# Substitutions in a minibinder against an Acinetobacter cell wall hydrolase

The target is a cell wall hydrolase from Acinetobacter.

Target sequence: MILTSALTCLALNIYHEARGEPKLGKELVAITTLNRAEGDNSKICQEVLRKHQFSWTASKVSGRTLNSSGKPKEKEAWEDSKRIAEQALNGRFSVPVRYSGVTHFFSHRKRGWEKQLKYVGQIGNHHFYMAK

Starting binder sequence: MEPRAFFINKTISLKDAKRLIRLLRRRHPKAKIKVRNISGIYEEVPPLKMSEIEEILRDYEPLKVRIYLNPRGGRARLNIIMLMRPRKGSRRQ

Computed backbone of the complex, before any changes:
């Protein structure tokens, strides 16, 4: 149950992709997920788990799956991720407008992708992109 | 000072979705409206009423509005990205 909720899926994605990142970086991972789900909460888990969309869900991690205990090792980082996910799903958070359309992020600049995606900028260790 | 986008991600009735589209076209012609059909809405909470949406729109200017219609369920999913409206008289010369 918990592992299939939109809140849990979003929180896990933020935790695994951005737990060491600044608040805006965590918020942009959340926005990336929401934009890819196109505002449909029922698709958030699908987007988080879609093959090769987020590094932590790769096939080598599939044997470890979202286990039933569900508790990440870093309690404070996990609580931060849940807080941001709840804010994103309740419509209570905001970001600078130029980031509102982000749909992709990478740990380094992907210049080969810039034919297909518009580069938005770097926050923390992530480079964010949006559809053209 | 940088403008901020606020997010709403809520369910509304199908009837109110149609009213919202007309309201947006009349009062917010710059908003980008996208309407799509979908097969499911999985929230069990009551939908927002149109009066609640109108209250939000008094303080916020919508930039992008996505409305996902489920005609069989009589509901729509609403996603609005919006800016807080500038207050009257707060602008410098």
């Amino acid at each position: 149950m918990i592992l299939t909720s939109a809140l849990t899926c979003l929180a896990l994605n933020i935790y695994h992709e951005a737990r060491g990142e600044p608040k805006l970086g965590k918020e942009l991972v959340a926005i990336t997920t929401l934009n890819r789900a196109e505002g449909d909460n029922s698709k958030i888990c699908q987007e988080v788990l879609r093959k090769h969309q987020f590094s932590w869900t790769a096939s080598k991690v599939s044997g470890r799956t979202l286990n039933s205990s569900g508790k990440p090792k870093e309690k404070e980082a996990w609580e931060d991720s849940k807080r941001i996910a709840e804010q994103a799903l309740n419509g209570r958070f905001s970001v600078p407008v130029r980031y509102s359309g982000v749909t992709h992020f990478f740990s380094h600049r992907k210049r080969g992708w810039e034919k297909q995606l518009k580069y938005v900028g770097q926050i923390g260790n992530h480079h964010f992109y949006m559809a053209k | 000072m940088e403008p901020r986008a606020f997010f709403i991600n809520k369910t509304i009735s199908l009837k109110d979705a149609k009213r919202l589209i007309r309201l947006l076209r009349r009062r917010h012609p710059k908003a980008k409206i996208k309407v799509r059909n979908i097969s499911g809405i999985y929230e069990e909470v009551p939908p927002l009423k149109m009066s609640e949406i109108e209250e939000i729109l008094r303080d916020y200017e919508p930039l992008k509005v996505r409305i996902y219609l489920n005609p069989r369920g009589g509901r729509a999913r609403l996603n609005i990205i919006m800016l807080m409206r500038p207050r009257k008289g707060s602008r410098r010369q």

All structures and binding effects described here are computed predictions that await experimental testing.

## R4V+F6E+L63N

In binder strand 1, Arg4 hydrogen-bonds to target Ser94 and lies against Val95, while Phe6 rests on Ser94. Leu63, in strand 3, grazes target Val97. The modelled interaction becomes much weaker, and the starting design is kept. No reliable binding pose emerges. Replacing an aromatic ring with a carboxylate may cost packing, but the substitutions cannot be judged separately.

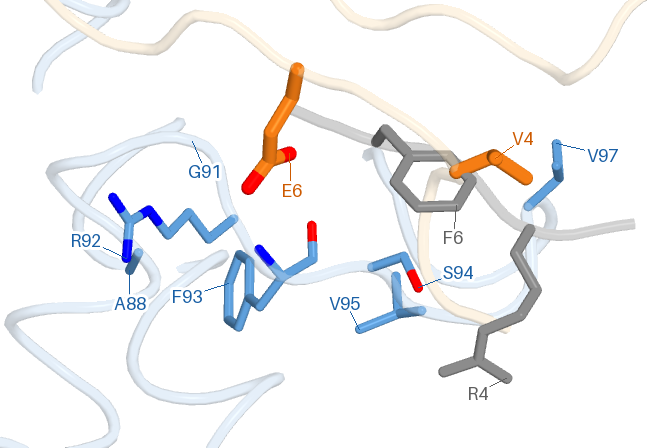
R4V+F6E overlaid on the earlier pose near target Ser94 and Val95, with old side chains gray, new ones orange and target residues blue. In every panel, a dashed line is a polar contact in that particular model; a bond that most other predictions lack is treated as absent in the text.

## R4S+N9M+R77S

Along with Arg4, this variant replaces binder Asn9 (strand 1) and Arg77 (strand 4), which both lightly touch target Gly39 and Asn41. The result is a weaker modelled interaction. The binder's placement is uncertain, so contacts cannot explain the loss.

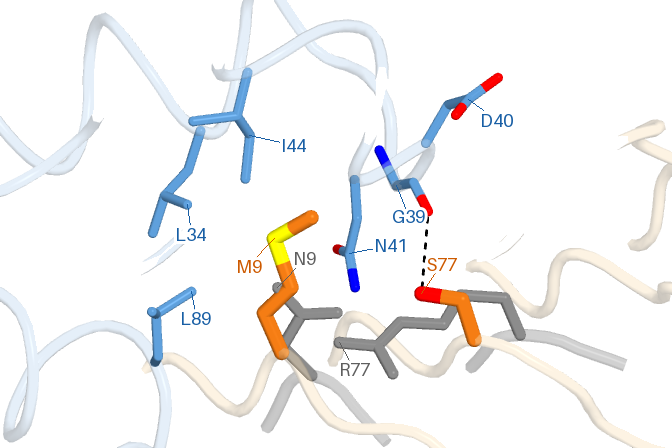
N9M+R77S near target Leu34, Gly39, Asn41 and Leu89.

## R4I+A5V+L63M

Binder Ala5, changed here with Arg4 and Leu63, pairs its backbone with target Val95 and sits against Val97. The modelled interaction weakens sharply, leaving no dependable pose. A branched valine may crowd the paired backbones, although its effect is not isolated.

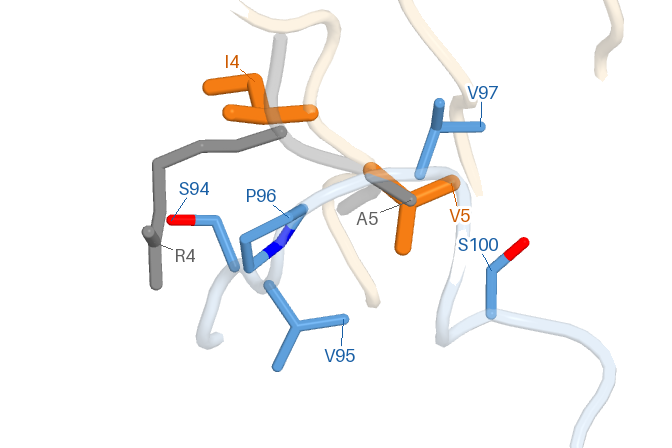
A5V+R4I beside target Ser94, Val95 and Val97.

## R4G+N9Q+L83K

Leu83, in binder strand 4, contacts target Val97 and is replaced together with Arg4 and Asn9. This combination gives a much weaker modelled interaction and an unresolved binding mode. Lysine plausibly suits the nonpolar valine poorly, and glycine may loosen strand 1.

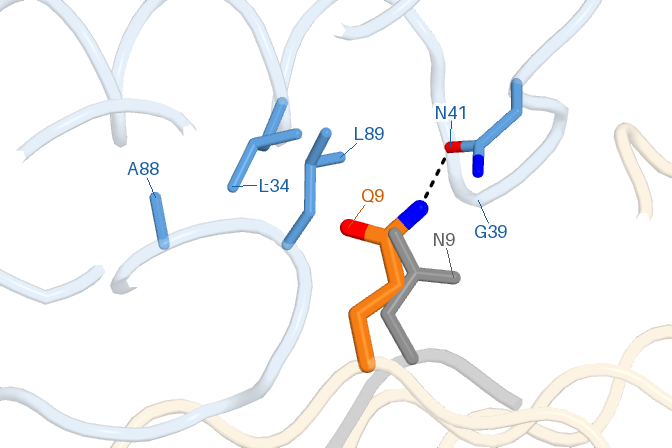
N9Q near target Leu34, Ala88 and Leu89.

## F6K+I8V+L63P

Binder Phe6 lies on target Ser94, while Ile8 and Leu63 only brush target Gly91 and Val97, respectively. The modelled interaction is weaker than that of the starting design. The complex is not reliably placed; lost aromatic packing or a proline disrupting strand 3 could be responsible.

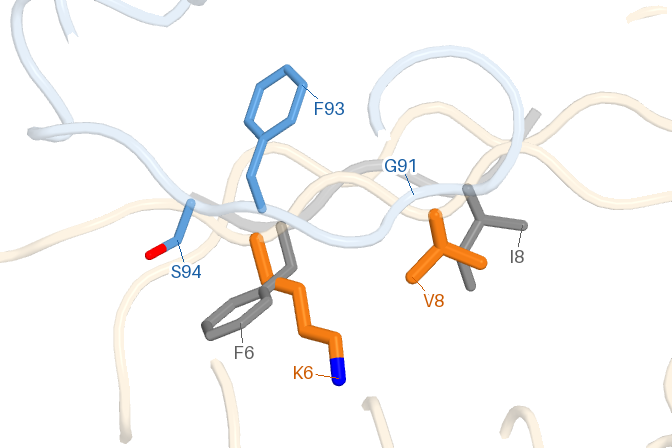
F6K+I8V beside target Gly91, Phe93 and Ser94.

## E2D+K10N+L63F

Glu2, in the binder's N-terminal loop, rests on target Pro96 and forms a salt bridge with Arg98. Binder Lys10 and Leu63 make marginal contact with target Asn90 and Val97, respectively. The modelled interaction gets much stronger, and this variant becomes the best design so far.

Asp2 has no stable contact, and Asn10 and Phe63 remain marginal. Elsewhere, binder Phe7 gains a backbone hydrogen bond to target Phe93, and binder Asn9 bonds to the backbones of target Ala88 and Gly91. Binder Arg36 and Tyr68 lose their polar links to target Glu38. Longer pairing along strand 1 probably underlies the gain, but the contacts do not reveal which substitution causes it.

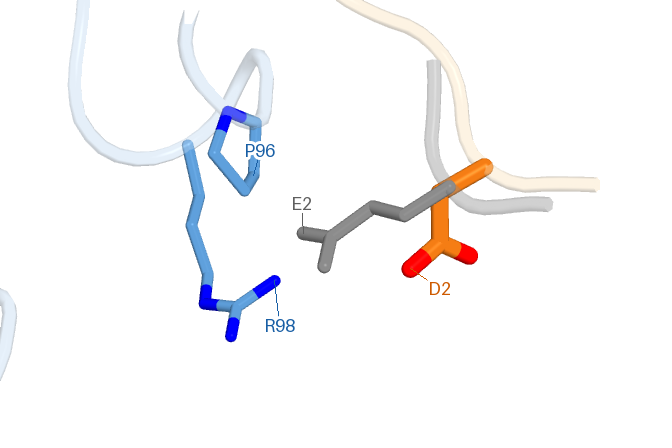
E2D near target Pro96 and Arg98.

## A5P+F7Y

Binder Ala5 and Phe7 pair with the backbones of target Val95 and Phe93, and the Phe7 side chain sits among target Ile31, Phe93 and Ser100. Changing both greatly weakens the modelled interaction, and no trustworthy pose remains. Proline lacks the amide hydrogen used in strand pairing, and tyrosine adds a hydroxyl to a largely nonpolar site; either could be harmful.

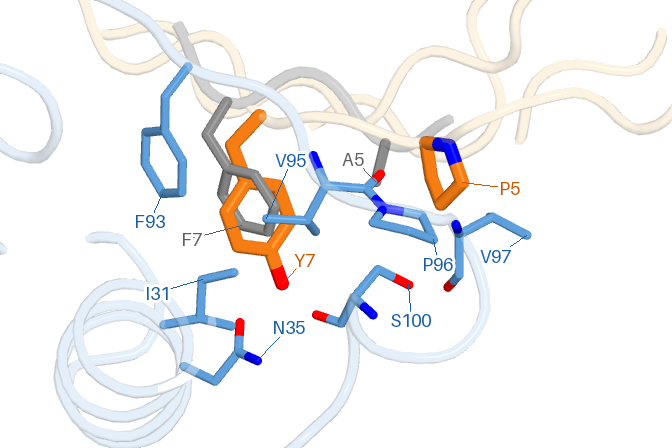
F7Y+A5P overlaid on the earlier pose near target Ile31, Phe93 and Val95.

## F6N+V45L+F63L

Binder Phe6 contacts target Ser94, loop residue Val45 contacts target Asn90, and Phe63, here returned to leucine, skims target Val97. A much weaker modelled interaction follows. Without a reliable pose, the loss of either aromatic ring is only a possible cause.

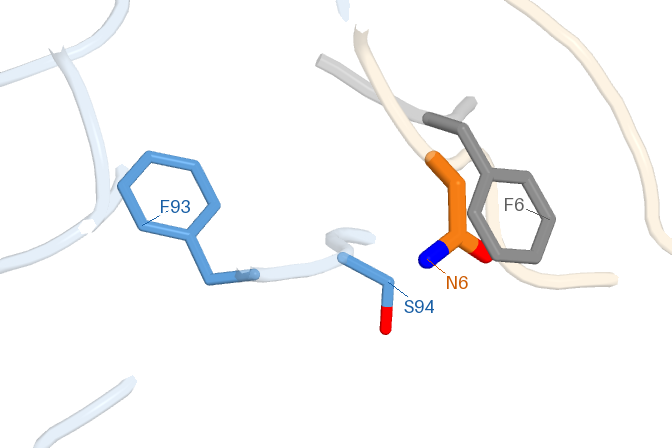
F6N beside target Phe93 and Ser94.

## R4Y+F6D+N10L

Binder Arg4 and Phe6 both engage target Ser94, while Asn10 grazes target Asn90 and Gly91. The modelled interaction weakens markedly. Tyr4 lies along target Ser94 to Pro96 without arginine's hydrogen bonds. Asp6 bonds to Ser94 and forms a salt bridge with target Arg92, which binder Tyr60 also reaches, and Leu10 stays peripheral. The new polar contacts apparently fail to compensate, perhaps because they must compete with water.

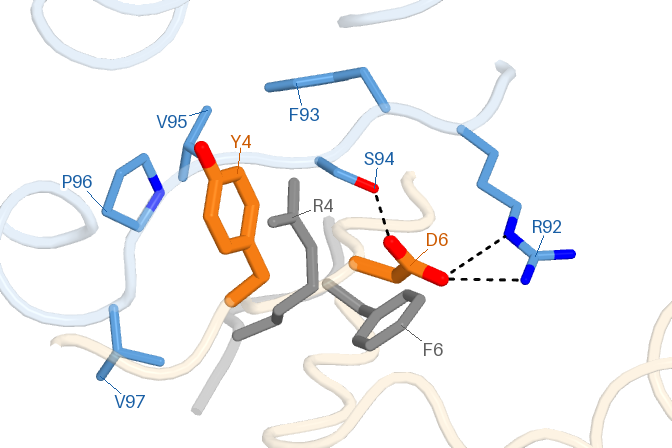
R4Y+F6D along target Arg92 to Val97.

## F6A+G40F+V45H

Binder Phe6 and Val45 rest on target Ser94 and Asn90, respectively, and loop residue Gly40 brushes target Asp40 and Ser42. Replacing them leaves the modelled interaction far weaker and the pose uncertain. Alanine may give up useful packing, and the larger loop residues may fit poorly.

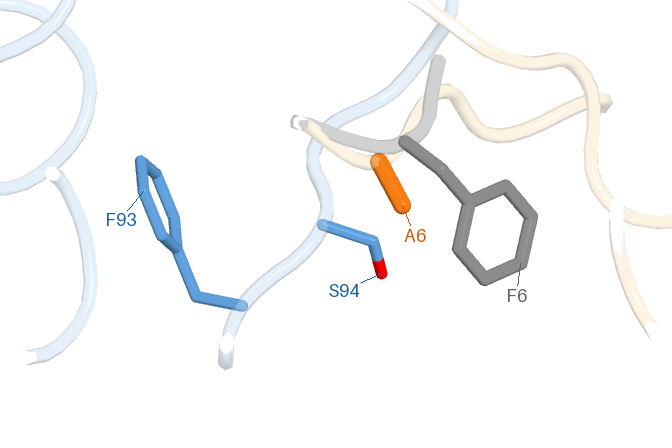
F6A beside target Phe93 and Ser94.

## I38A+Y68L+N79D

These binder positions face a target loop: Ile38 (loop) contacts its Gly39 and Asp40, Tyr68 (strand 3) covers its Glu38 and Gly39, and Asn79 (strand 4) grazes Gly39. The modelled interaction gets much weaker. Ala38 retains only slight contact, and Leu68 shifts to target Asp40. Salt bridges form with target Arg98 and Glu38, but hydrogen bonds to the backbones of target Gly91 and Leu89 disappear. Smaller side chains, or Asp79 near an acidic loop, may unsettle the binder.

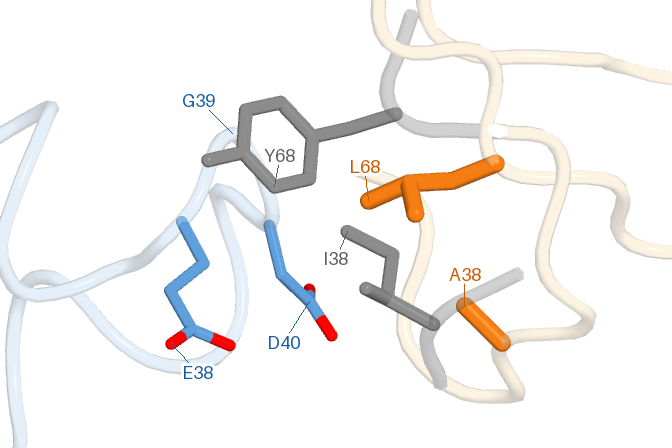
Y68L+I38A near target Glu38, Gly39 and Asp40, with the old binder overlaid on the new pose.

## R4I+L23E

Binder Arg4 hydrogen-bonds to the backbone and side chain of target Ser94, whereas Leu23, in helix 1, has no persistent target contact. The modelled interaction is essentially unchanged, and the variant is not carried forward. Ile4 touches the target only lightly, and Glu23 makes no stable contact. Binder Phe6 gains packing on target Arg92 and Phe93, and binder Leu48 on Arg92. The Arg4 hydrogen bonds thus seem dispensable, possibly offset by this packing.

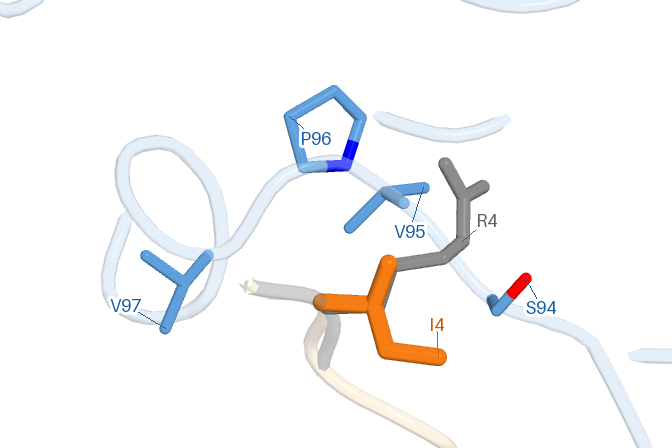
R4I along target Ser94 to Val97.

## D2E+N10K

Binder Asp2 has no lasting contact and Asn10 skims target Asn90 and Gly91; both revert to their starting residues. The modelled interaction strengthens, making this the best design so far. Glu2 rests on target Pro96 without its original salt bridge, Lys10 lies against target Gly91, and binder Ile41 reaches target Ser42. The longer side chains may offer more packing surface.

Only L63F now separates this design from the start, so it accounts for the net gain. Its slight contact with target Val97 does not explain this, suggesting an indirect effect on how strand 1 sits.

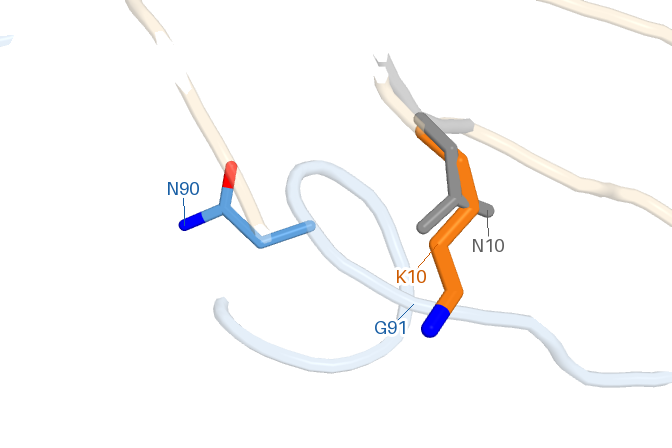
N10K beside target Asn90 and Gly91.

## A5Q+F63L+R77K

Binder Ala5 fits against target Val97 and Ser100, Phe63 grazes Val97, and Arg77 hydrogen-bonds to the backbone of target Leu89. With these replaced, the modelled interaction is much weaker and no pose is dependable. Undoing L63F probably contributes, and glutamine may be too large for position 5.

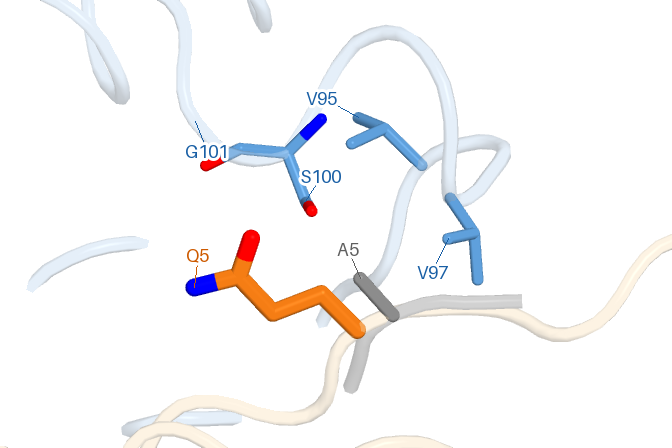
A5Q near target Val95, Val97 and Ser100.

## P3E+R4I+I81T

Binder Pro3, just before strand 1, pairs with the backbone of target Val97. Arg4 bonds to target Ser94, and Ile81 (strand 4) brushes target Asn35. The modelled interaction weakens. Glu3 preserves the backbone bond, Ile4 makes only light contact, Thr81 disengages, and binder Glu52 gains a salt bridge to target Arg92. Since R4I is tolerated alongside L23E, lost proline rigidity or poorer packing at position 81 may matter more.

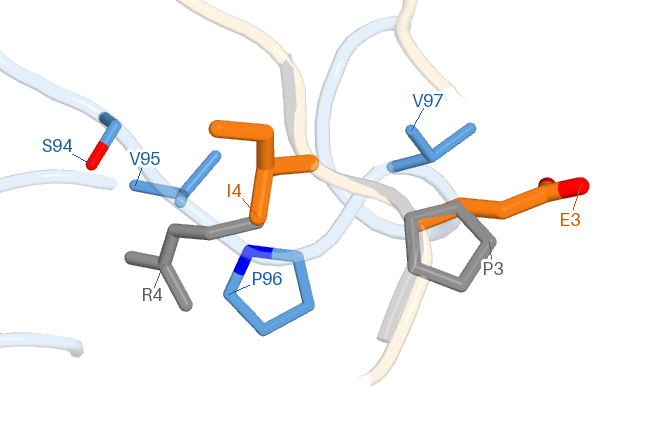
R4I+P3E along target Ser94 to Val97.

## F63M+R77K+N79V

Binder Arg77 bonds to the backbone of target Leu89, while Phe63 skims target Val97 and Asn79 skims target Gly39 and Asn41. The modelled interaction is far weaker. None of the new residues holds a stable target contact. Lysine may lack the reach and bonding geometry of arginine, and methionine may not reproduce the effect of Phe63.

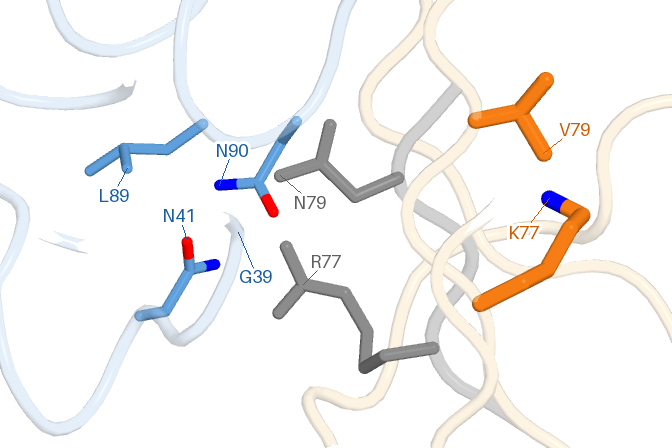
R77K+N79V near target Gly39, Asn41 and Leu89.

## R4P+F6L+N9Y

Binder Arg4 and Phe6 contact target Ser94, while Asn9 bonds to the backbones of target Ala88 and Gly91 and rests on Leu89. These substitutions weaken the modelled interaction greatly, and the binder cannot be placed reliably. Proline could distort strand 1, and tyrosine is unlikely to match asparagine's compact hydrogen bonding.

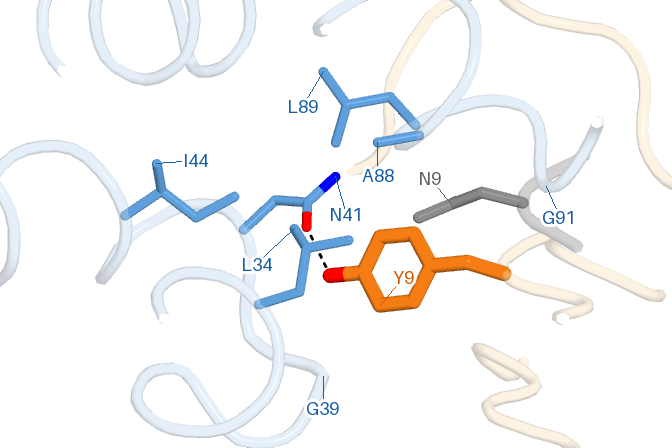
N9Y near target Ala88, Leu89 and Gly91.

## S39K+G40N+P46S

Among these binder loop residues, Ser39 has no stable contact, Gly40 grazes target Asp40 and Ser42, and Pro46 grazes target Asn90. The modelled interaction stays about the same, and the best design so far is retained. Lys39 brushes target Asp40, Asn40 hydrogen-bonds to it, and Ser46 bonds to target Asn90. The cost of ordering and desolvating a loop may cancel these gains.

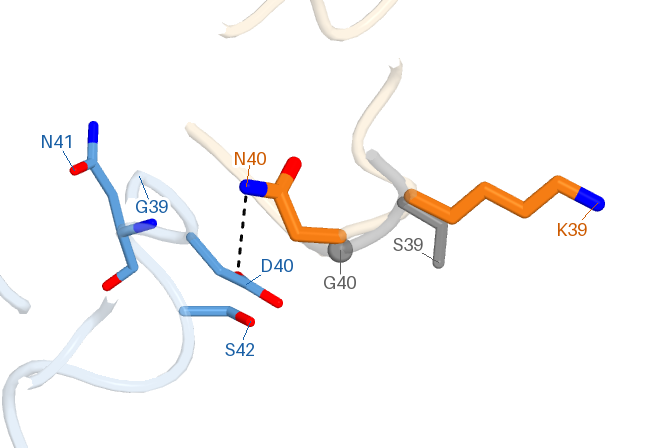
G40N+S39K beside target Gly39 to Ser42.

## R4E+F7H+I8R

In binder strand 1, Arg4 bonds to target Ser94, Phe7 nestles against target Ile31 and Phe93, and Ile8 lies on target Arg92. The modelled interaction becomes much weaker, with no credible pose. Histidine may be too polar for the Phe7 site, and Arg8 may repel target Arg92.

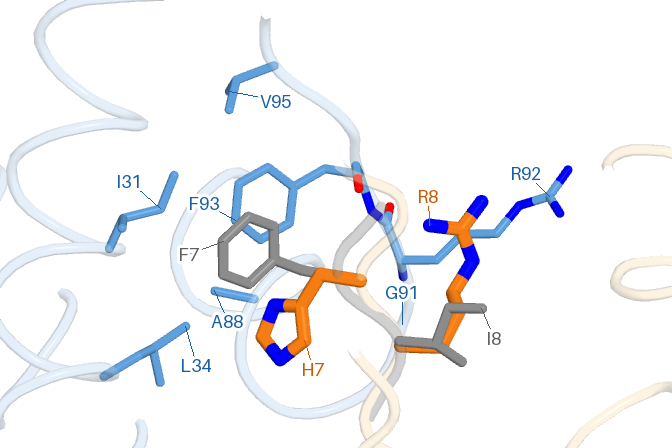
F7H+I8R overlaid on the earlier pose near target Ile31, Arg92 and Phe93.

## Final design: L63F

The best design overall is the one obtained with D2E+N10K. It differs from the start only by L63F, and has a much stronger modelled interaction and a confidently predicted interface.

Final binder sequence: MEPRAFFINKTISLKDAKRLIRLLRRRHPKAKIKVRNISGIYEEVPPLKMSEIEEILRDYEPFKVRIYLNPRGGRARLNIIMLMRPRKGSRRQ

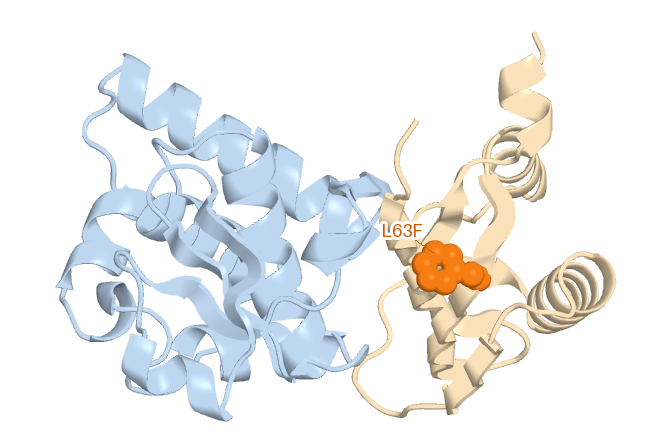
The final complex, with the target pale blue, the binder pale orange and the L63F side chain as orange spheres.

## What the predictions favor

The predictions favor a binder whose residues 3 to 9 run along target Gly91 to Val97. Binder Pro3, Ala5, Phe7 and Asn9 form backbone hydrogen bonds with target Val97, Val95, Phe93 and Gly91, respectively. Phenylalanine at binder position 63 appears to support this pairing indirectly and is the only substitution whose benefit is isolated.

The other preferences are inferred from combined substitutions. They point to a small residue at binder position 5, nonpolar aromatic rings at 6 and 7, a hydrophobic side chain at 8 and asparagine at 9. Around this strand, the favored binder keeps Glu2 and Lys10, with Arg77 reaching the backbone of target Leu89, Leu83 on target Val97, and Ile38 and Tyr68 covering target Glu38 to Asp40. Position 4 can accept isoleucine in at least one setting.

The predictions argue against proline within binder strands, bulk at position 5, polar replacements for Phe6 or Phe7, and loss of Phe63. Added salt bridges and loop hydrogen bonds are not enough to ensure a stronger modelled interaction.